The target is a DUF3144 domain-containing protein from Comamonadaceae.

Target sequence: MNFQDTATRFERAESGTDSFKILAKDAYQAMKDDPGNAGLYFVIGVAAQSYVRRYEDQGVAPEFADKAKAILVSYNAKIVEALAADAGTRLRLLGEVALDYEWQVQDF

Starting nanobody binder, numbered sequentially along the chain: QLQLVESGGGLVQAGGSMRLSCAASRNVLSITVGWHRQAPGKQRELVAKIFADQIYYADSVKGRFTISRDNTKNTVYLQMNSLKVEDTAVYYCAAQSVISKETYWGQGTQVTVSS

Predicted structure:
Amino acid sequence: MNFQDTATRFERAESGTDSFKILAKDAYQAMKDDPGNAGLYFVIGVAAQSYVRRYEDQGVAPEFADKAKAILVSYNAKIVEALAADAGTRLRLLGEVALDYEWQVQDF
Amino acid sequence: QLQLVESGGGLVQAGGSMRLSCAASRNVLSITVGWHRQAPGKQRELVAKIFADQIYYADSVKGRFTISRDNTKNTVYLQMNSLKVEDTAVYYCAAQSVISKETYWGQGTQVTVSS
């Protein structure tokens, strides 16, 4: 299954923790299946897994879960773009996702 | 299949206000939802769109129109203030996947601004 299918499935899913678990699992599988792009898959895999570790079995507000999902959907859109791009653009997009996750996303 | 139903259109005097609603069949926080309009004899143009907390307005409506979302009702609103005759158009709700770019359209609602 290609990563665009994974990204589309997550976009359409409910904002429950199970959706984030599936994204993390699929991202880590994508690393194994397409190691040349492992960095792209690793960033989203870590982001999704970290959300699960922090918020699984917690009473998070629905608005918070919905916002977290939208953030990861936006990262997946950049990853899909990067996978279709030349190497220079791919590296730039990876950097954008990694920086945004590390420095702009405060709560997961 | 995402379905969109617009409501709230009608006749209003210039300077008046009107709120349009776009009810979606599922949560739309993680896709782009926007309002487009088509005046008689003109091409359809983007008016406003929202994705998560990111909002865009066309220059012609900035400061007069406000897009907002109620996630508990899966509904996106367009609050239109200080309406002008040139705002007369059919207004369409549209939702677009940020992944695939597939776009879903509502049937449209007429807004008529009289002087």

All structures and outcomes here are computed predictions, and none has been tested at the bench.

Q: The binder's Ile99, in CDR3, packs against the target's Ala7, Glu11, Asn76 and Ala77. What happens with Ile99Arg?

A: Predicted affinity is far lower, and the starting design stays. The variant has no reliable placement on the target. A long, charged side chain probably suits a spot flanked by two alanines poorly.

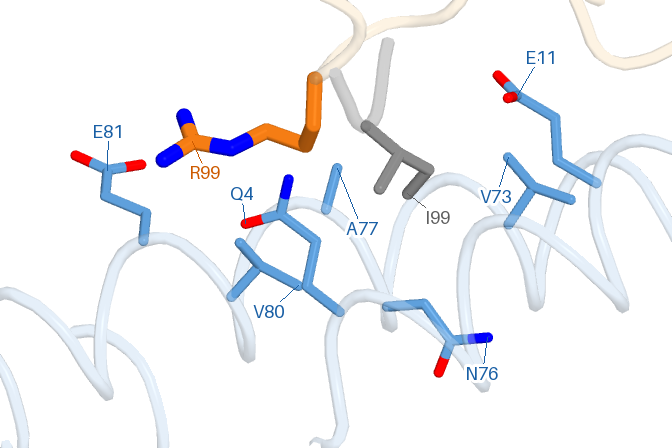
Ile99Arg laid onto the earlier pose, with the old side chain gray, the new one orange and target residues, including Glu11, Asn76 and Ala77, blue. Each close-up shows one of several predicted models, with close polar atoms joined by dashes; the description keeps to bonds found in a majority of the models.

Q: Ser30, in CDR1, hydrogen-bonds to the target's backbone at Glu11 and rests against its Ala70 and Val73. How does Ser30Gly fare?

A: It comes out far behind in the prediction, with no settled binding mode. Glycine removes the side chain and loosens the backbone, and either could be responsible.

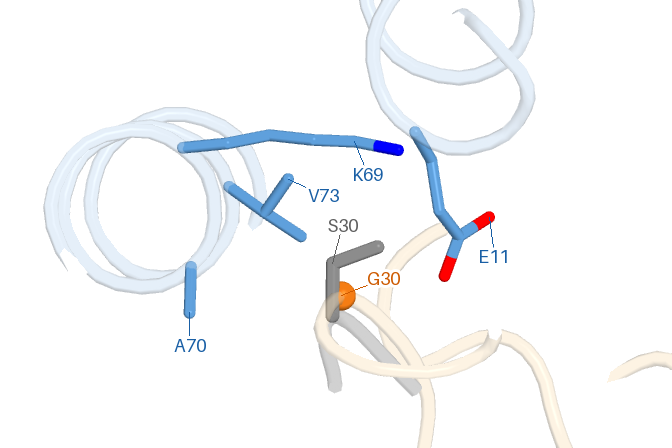
Ser30Gly beside the target's Glu11, Lys69, Ala70 and Val73.

Q: And Ser30Ala, at the same spot by the target's Glu11, Ala70 and Val73?

A: It is predicted to bind worse than the start, though the drop is smaller than with glycine. Its placement is also uncertain. A methyl group may preserve some packing, while the remaining loss suggests that the hydroxyl contributes.

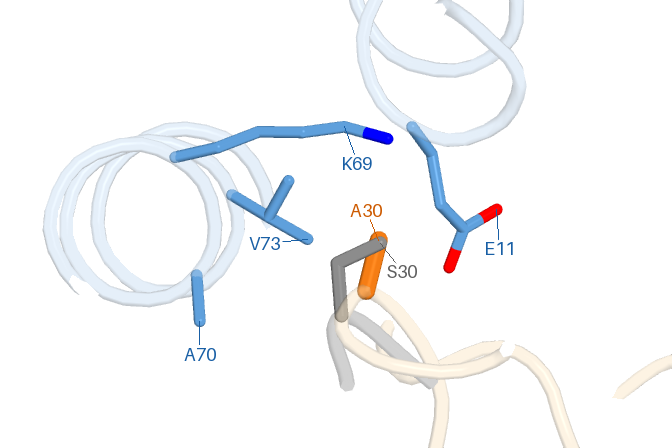
Ser30Ala overlaid on the earlier pose, near the target's Glu11, Ala70 and Val73.

Q: In CDR3, Ser97 hydrogen-bonds to the target's Glu11, Ile99 lies against that same glutamate, and Lys101 has no lasting contact. What do Ser97Arg, Ile99Val and Lys101Gly do together?

A: They bring a large predicted loss and leave no dependable structure to inspect. Valine may underfill the isoleucine's space, or arginine may crowd the glutamate, but the swaps cannot be judged separately.

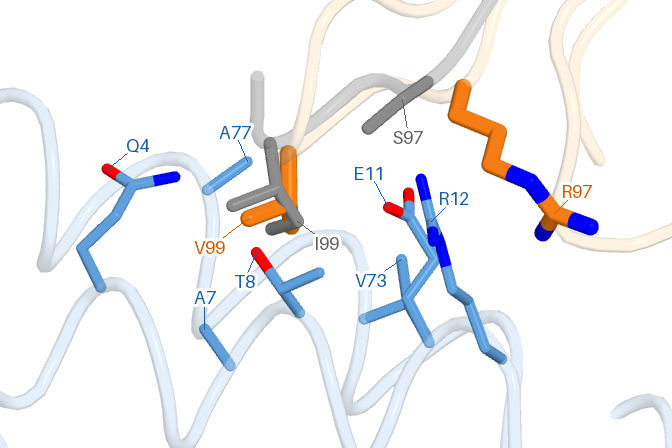
Ile99Val and Ser97Arg with the target's Ala7, Glu11, Arg12 and Ala77.

Q: Ile99Met offers the target's Ala7, Glu11, Asn76 and Ala77 a different hydrophobic side chain. Where does this variant rank?

A: It scores far below the starting design, and the binder finds no clear position. Methionine is similar in size but unbranched and flexible, so shape seems to matter here as well as hydrophobicity.

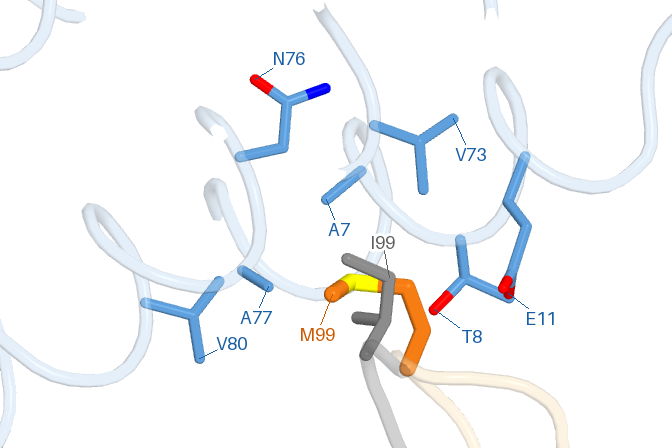
Ile99Met among the target's Ala7, Thr8, Glu11, Asn76 and Ala77.

Q: Val98, in CDR3, touches the target's Ala77 and uses its backbone to hydrogen-bond to the target's Glu11. What if Val98Met is paired with Ile99His next door?

A: The pair is predicted to bind far worse, and its contacts cannot be trusted. Given the other swaps at position 99, the flat, polar histidine is a reasonable suspect, although the methionine may share the blame.

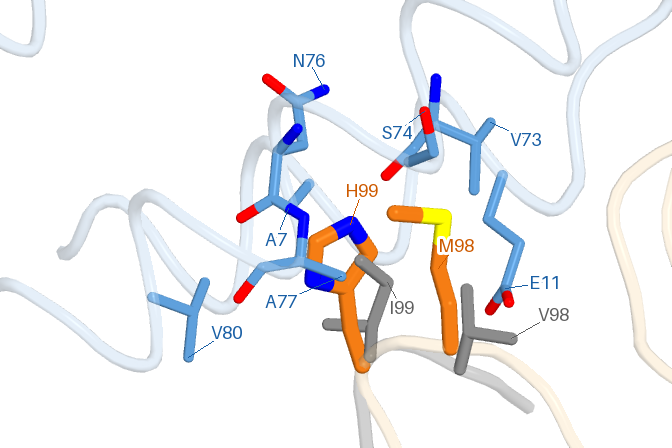
Ile99His and Val98Met set onto the earlier pose, with the target's Ala7, Glu11, Val73 and Ala77.

Q: Leu29, in CDR1, leans on the target's Asp66. What does Leu29Arg do beside this acidic residue?

A: Predicted affinity is lower than at the start. Opposite charges could pair in principle, but the complex is too uncertain to show a salt bridge. Leucine's packing may be worth more than an exposed charge pair.

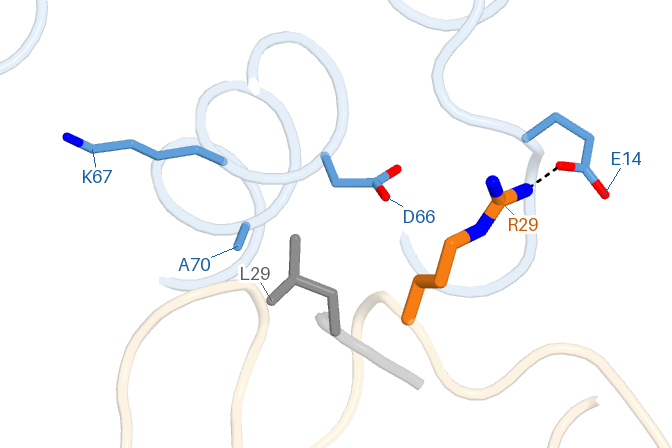
Leu29Arg near the target's Glu14, Asp66, Lys67 and Ala70.

Q: The binder's Ser97 and Val98 both hydrogen-bond to the target's Glu11, the valine through its backbone. What follows from Ser97Arg with Val98Ala?

A: The result is a predicted loss, without a well-defined complex. Arginine may be too bulky to replace serine beside the glutamate, whatever its charge, though this variant does not isolate it.

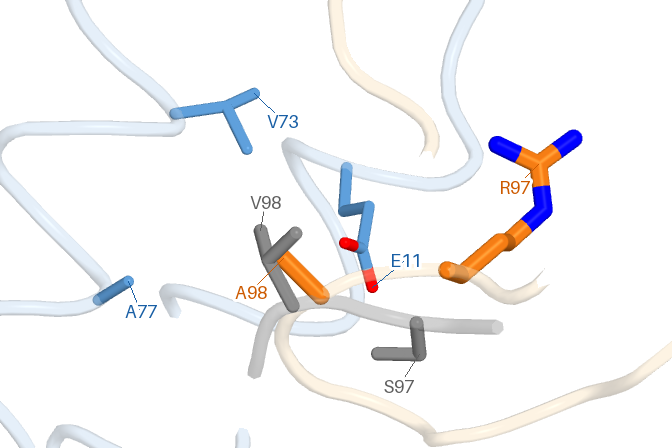
Val98Ala and Ser97Arg beside the target's Glu11, Val73 and Ala77.

Q: Ile31 in CDR1, like Ile99, packs against the target's Glu11, while Ala52 in CDR2 just grazes the target's Ala70. How do Ile31Asp, Ala52Leu and Ile99Ser fare?

A: They come out far behind in the prediction, with no convincing arrangement on the target. Aspartate could repel the glutamate, and serine gives up most of the bulk at position 99. No single swap's effect can be read from this.

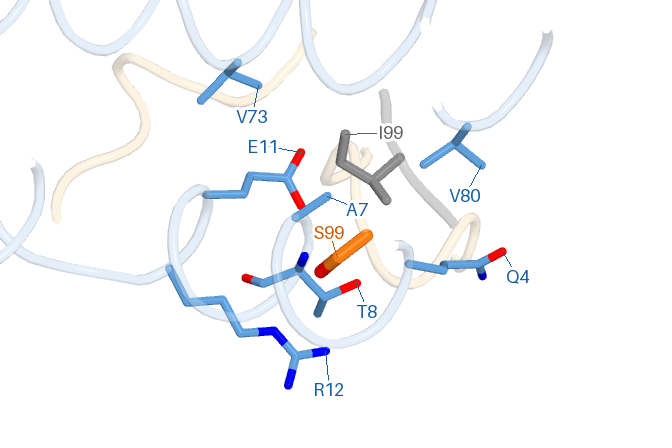
Ile99Ser superimposed on the earlier pose, with the target's Ala7, Thr8, Glu11 and Val73.

Q: Asp53, in CDR2, forms a salt bridge with the target's Lys67. What if Asp53Phe joins Ser97Leu and Val98Asn, at the CDR3 positions bonded to the target's Glu11?

A: Predicted affinity is much lower, so the start remains the best design so far. The binding geometry is unresolved. Chemically, the swaps remove a charge and a hydroxyl and make a hydrophobic position polar, and any of these could hurt.

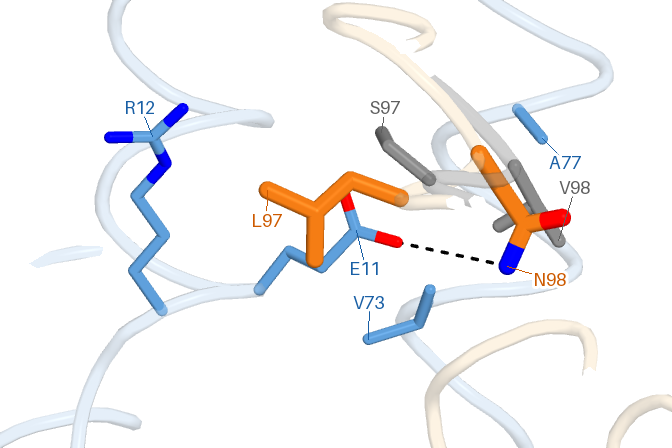
Val98Asn and Ser97Leu with the target's Glu11, Arg12, Val73 and Ala77.

Q: The binder's Ile31, Ser97 and Val98 all meet the target's Glu11. What about Ile31Tyr, Ser97Gly and Val98Ala?

A: The variant scores about level with the start and is not carried forward. Tyr31 has no consistent contact, Gly97 only brushes the glutamate, and Ala98 keeps its backbone bond but leaves the target's Ala77. The binder's Ser30 also loses its bond to the glutamate, while Ile99 gains one through its backbone, which may partly compensate.

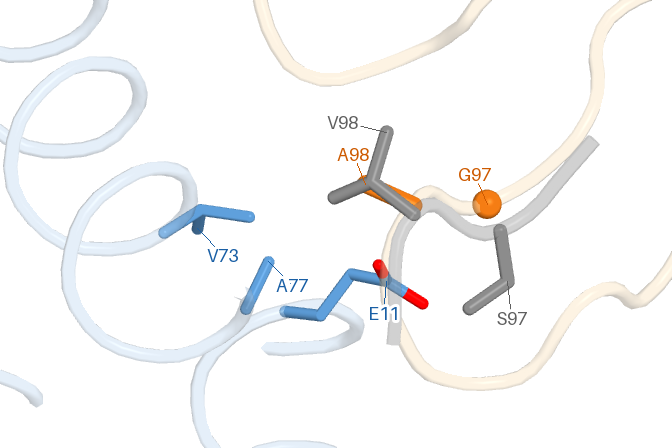
Val98Ala and Ser97Gly near the target's Glu11, Val73 and Ala77.

Q: The binder's Ile31 rests on the target's Glu11, and Val98 on the target's Ala77. How does Ile31Tyr do alongside Val98Leu?

A: It comes out ahead in the prediction, and both swaps enter the best design so far. Tyr31 packs against the glutamate, while Leu98 keeps the backbone bond and reaches the target's Val73 and Ser74. That broader hold on the helix may outweigh a lost salt bridge between the binder's Glu102 and the target's Arg12, though neither swap is tested alone.

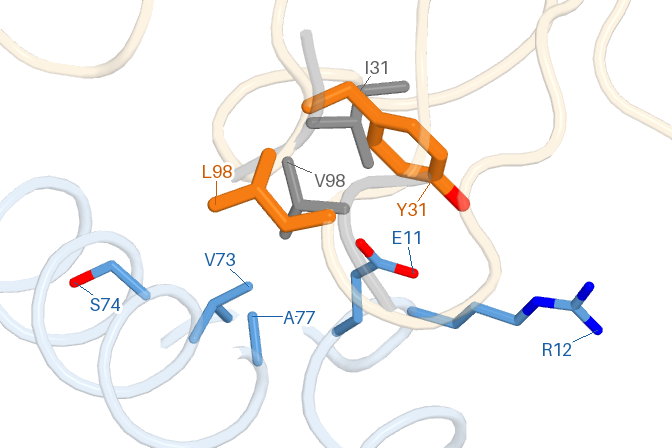
Val98Leu and Ile31Tyr with the target's Glu11, Val73, Ser74 and Ala77.

Q: In this design, Ser30 hydrogen-bonds to the target's Lys69 and touches its Val73, while Ser100 in CDR3 skims the target's Gln4. What do Ser30Ile and Ser100Gln bring?

A: They bring a large predicted loss against the best design so far, and no trustworthy placement. Isoleucine is bulkier and lacks a hydroxyl, which fits a preference for serine at position 30, but the glutamine may also contribute.

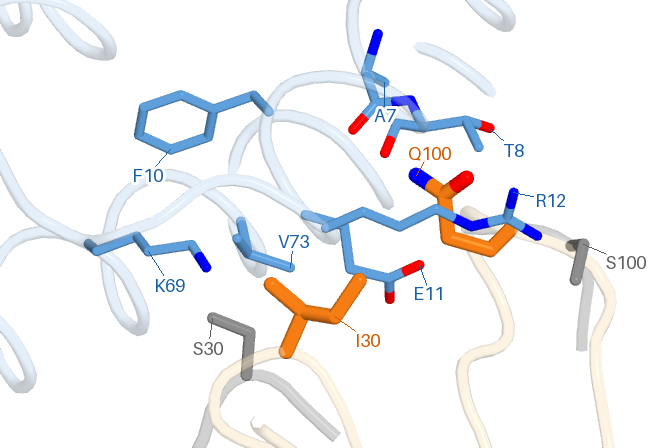
Ser30Ile and Ser100Gln laid onto the earlier pose, with the target's Thr8, Glu11, Lys69 and Val73.

Q: The binder's Ala52 makes only glancing contact with the target's Ala70. What does Ala52Leu do by itself?

A: Predicted affinity is higher, and the swap is kept. Leu52 covers the target's Ala70 and Ile71, and the binder's Ile99 gains contact with the target's Val73. The binder's Asp53 loses its salt bridge to the target's Lys67, so burying this hydrophobic patch appears to be worth more. The same swap is part of an earlier losing trio, which shows how a combination can hide a useful change.

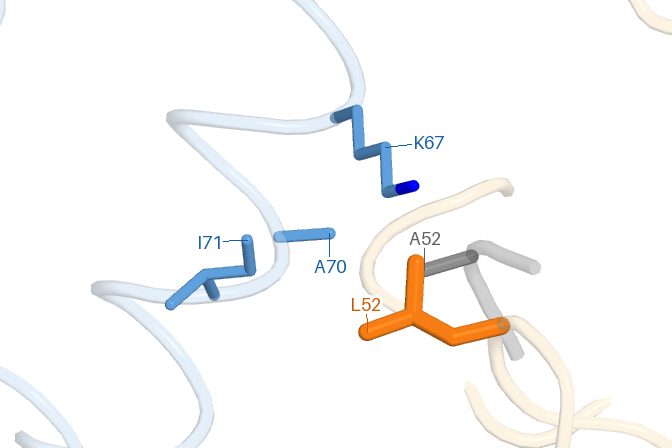
Ala52Leu beside the target's Lys67, Ala70 and Ile71.

Q: The binder's Leu98 lies against the target's Val73 and Ser74, and Ser100 hardly reaches the target's Gln4. Where do Leu98Ile and Ser100Gly land?

A: They score far below the best design so far. Ile98 trades the target's Ser74 for Ala77. The binder's Ile99 and Gly100 gain backbone bonds to the target's Glu11, but Tyr31 and Ser97 lose their hold on it. The loop may be rearranging unfavorably, through altered branching, glycine's flexibility or both.

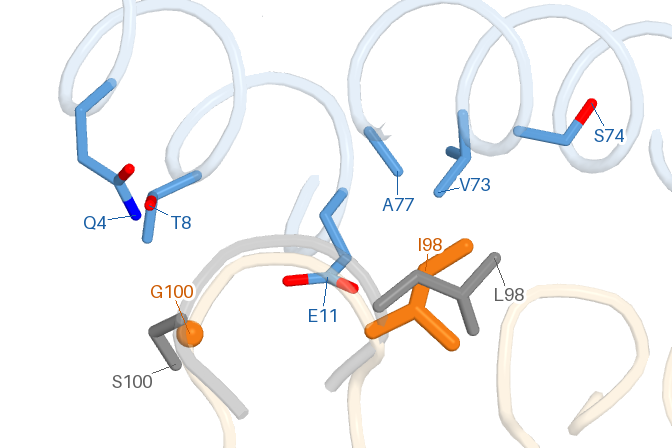
Leu98Ile and Ser100Gly with the target's Glu11, Val73, Ser74 and Ala77.

Q: In CDR1, Arg26 now hydrogen-bonds to the backbone of the target's Arg12. The binder's Asn27 and Ser100 lightly touch the target's Asp66 and Gln4, respectively. What comes of Arg26Lys, Asn27Ser and Ser100Thr?

A: This variant is predicted to bind better and becomes the best design so far. Lys26 only grazes the target's Arg12, but Ser27 hydrogen-bonds to its Asp66 and Thr100 packs against its Thr8. The framework's Asn71 also meets the target's Glu63. These additions plausibly explain the gain, with no one swap taking the credit.

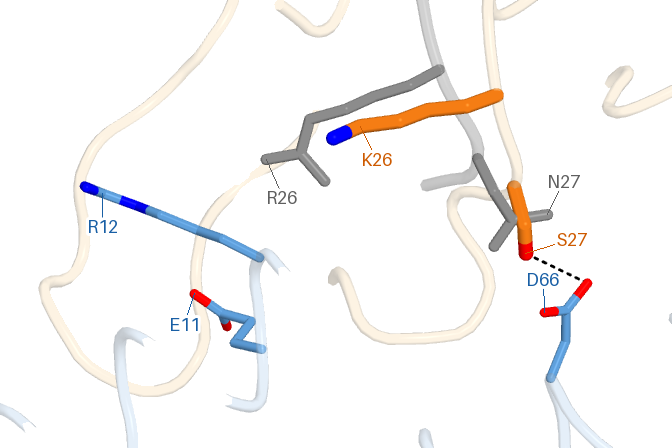
Arg26Lys and Asn27Ser near the target's Glu11, Arg12 and Asp66.

Q: The binder's Tyr31 touches the target's Glu11. In CDR2, Phe51 covers the target's Ala70 and Ser74, and Leu52 its Ala70 and Ile71. What do Tyr31Phe, Phe51Asn and Leu52Glu do?

A: Predicted affinity is far lower. Phe31 holds its contact, but Asn51 has no stable partner and Glu52 scarcely reaches the target's Lys67 and Ala70. Putting polar side chains over a largely hydrophobic patch is the likely cause, although the swaps are not separated.

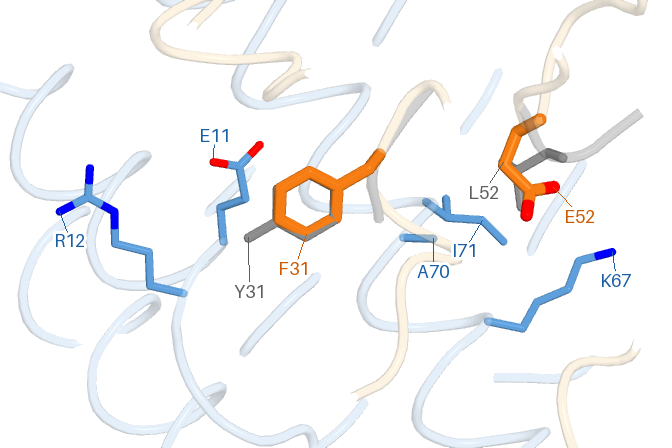
Leu52Glu and Tyr31Phe with the target's Glu11, Lys67, Ala70 and Ile71.

Q: The binder's Leu98 now spans the target's Val73, Ser74 and Ala77, with its backbone bonded to the target's Glu11. How does Leu98Trp compare?

A: It comes out far behind in the prediction, so leucine stays. Tryptophan keeps the same partners, and only the framework contact between Asn71 and the target's Glu63 disappears. The contacts do not explain so large a drop, though the big ring may strain the fit.

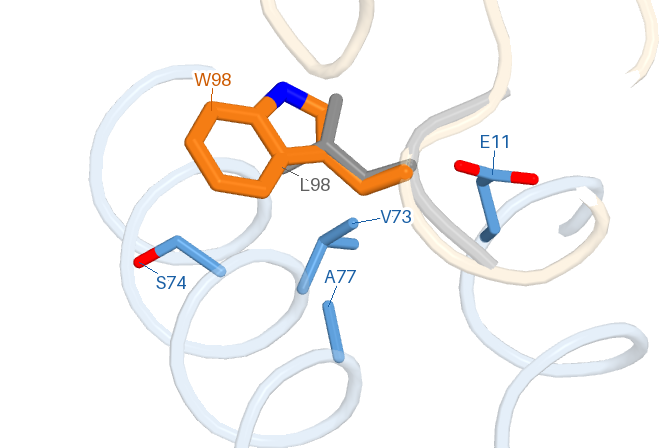
Leu98Trp against the target's Glu11, Val73, Ser74 and Ala77.

The best design overall carries Arg26Lys, Asn27Ser, Ile31Tyr, Ala52Leu, Val98Leu and Ser100Thr. It is predicted to bind far better than the start, and its interface is modelled with confidence.

Its sequence: QLQLVESGGGLVQAGGSMRLSCAASKSVLSYTVGWHRQAPGKQRELVAKIFLDQIYYADSVKGRFTISRDNTKNTVYLQMNSLKVEDTAVYYCAAQSLITKETYWGQGTQVTVSS

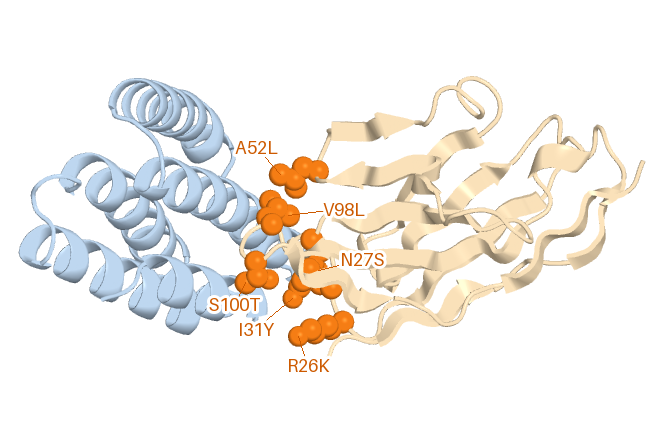
The whole final complex, with the target pale blue, the binder pale orange and the side chains that differ from the start as orange spheres.

What does this target want from a binder? The predictions favor closely fitted hydrophobic side chains on its helices, together with hydrogen bonds to its Glu11. In CDR3, that means isoleucine at 99, against the target's Ala7 and Ala77, and leucine at 98, over its Val73 and Ser74. The binder's Ser97 and the backbone at 98 hold the glutamate, while Thr100 adds contact with the target's Thr8.

In CDR2, the predictions favor Phe51 and Leu52 over the patch around the target's Ala70 and Ile71, even at the cost of a salt bridge. In CDR1, they favor a small serine at 30 and leucine at 29, and the best design adds Ser27 beside the target's Asp66 and Tyr31 against its Glu11.

They argue against replacing the binder's Ile99 or Ser30, against tryptophan at 98 and against arginine at 29. Less directly, since the evidence comes from combined swaps, they also disfavor bulky residues at 97 and polar ones at 51 and 52. A good fit appears to count for more here than an added opposite charge or sheer size.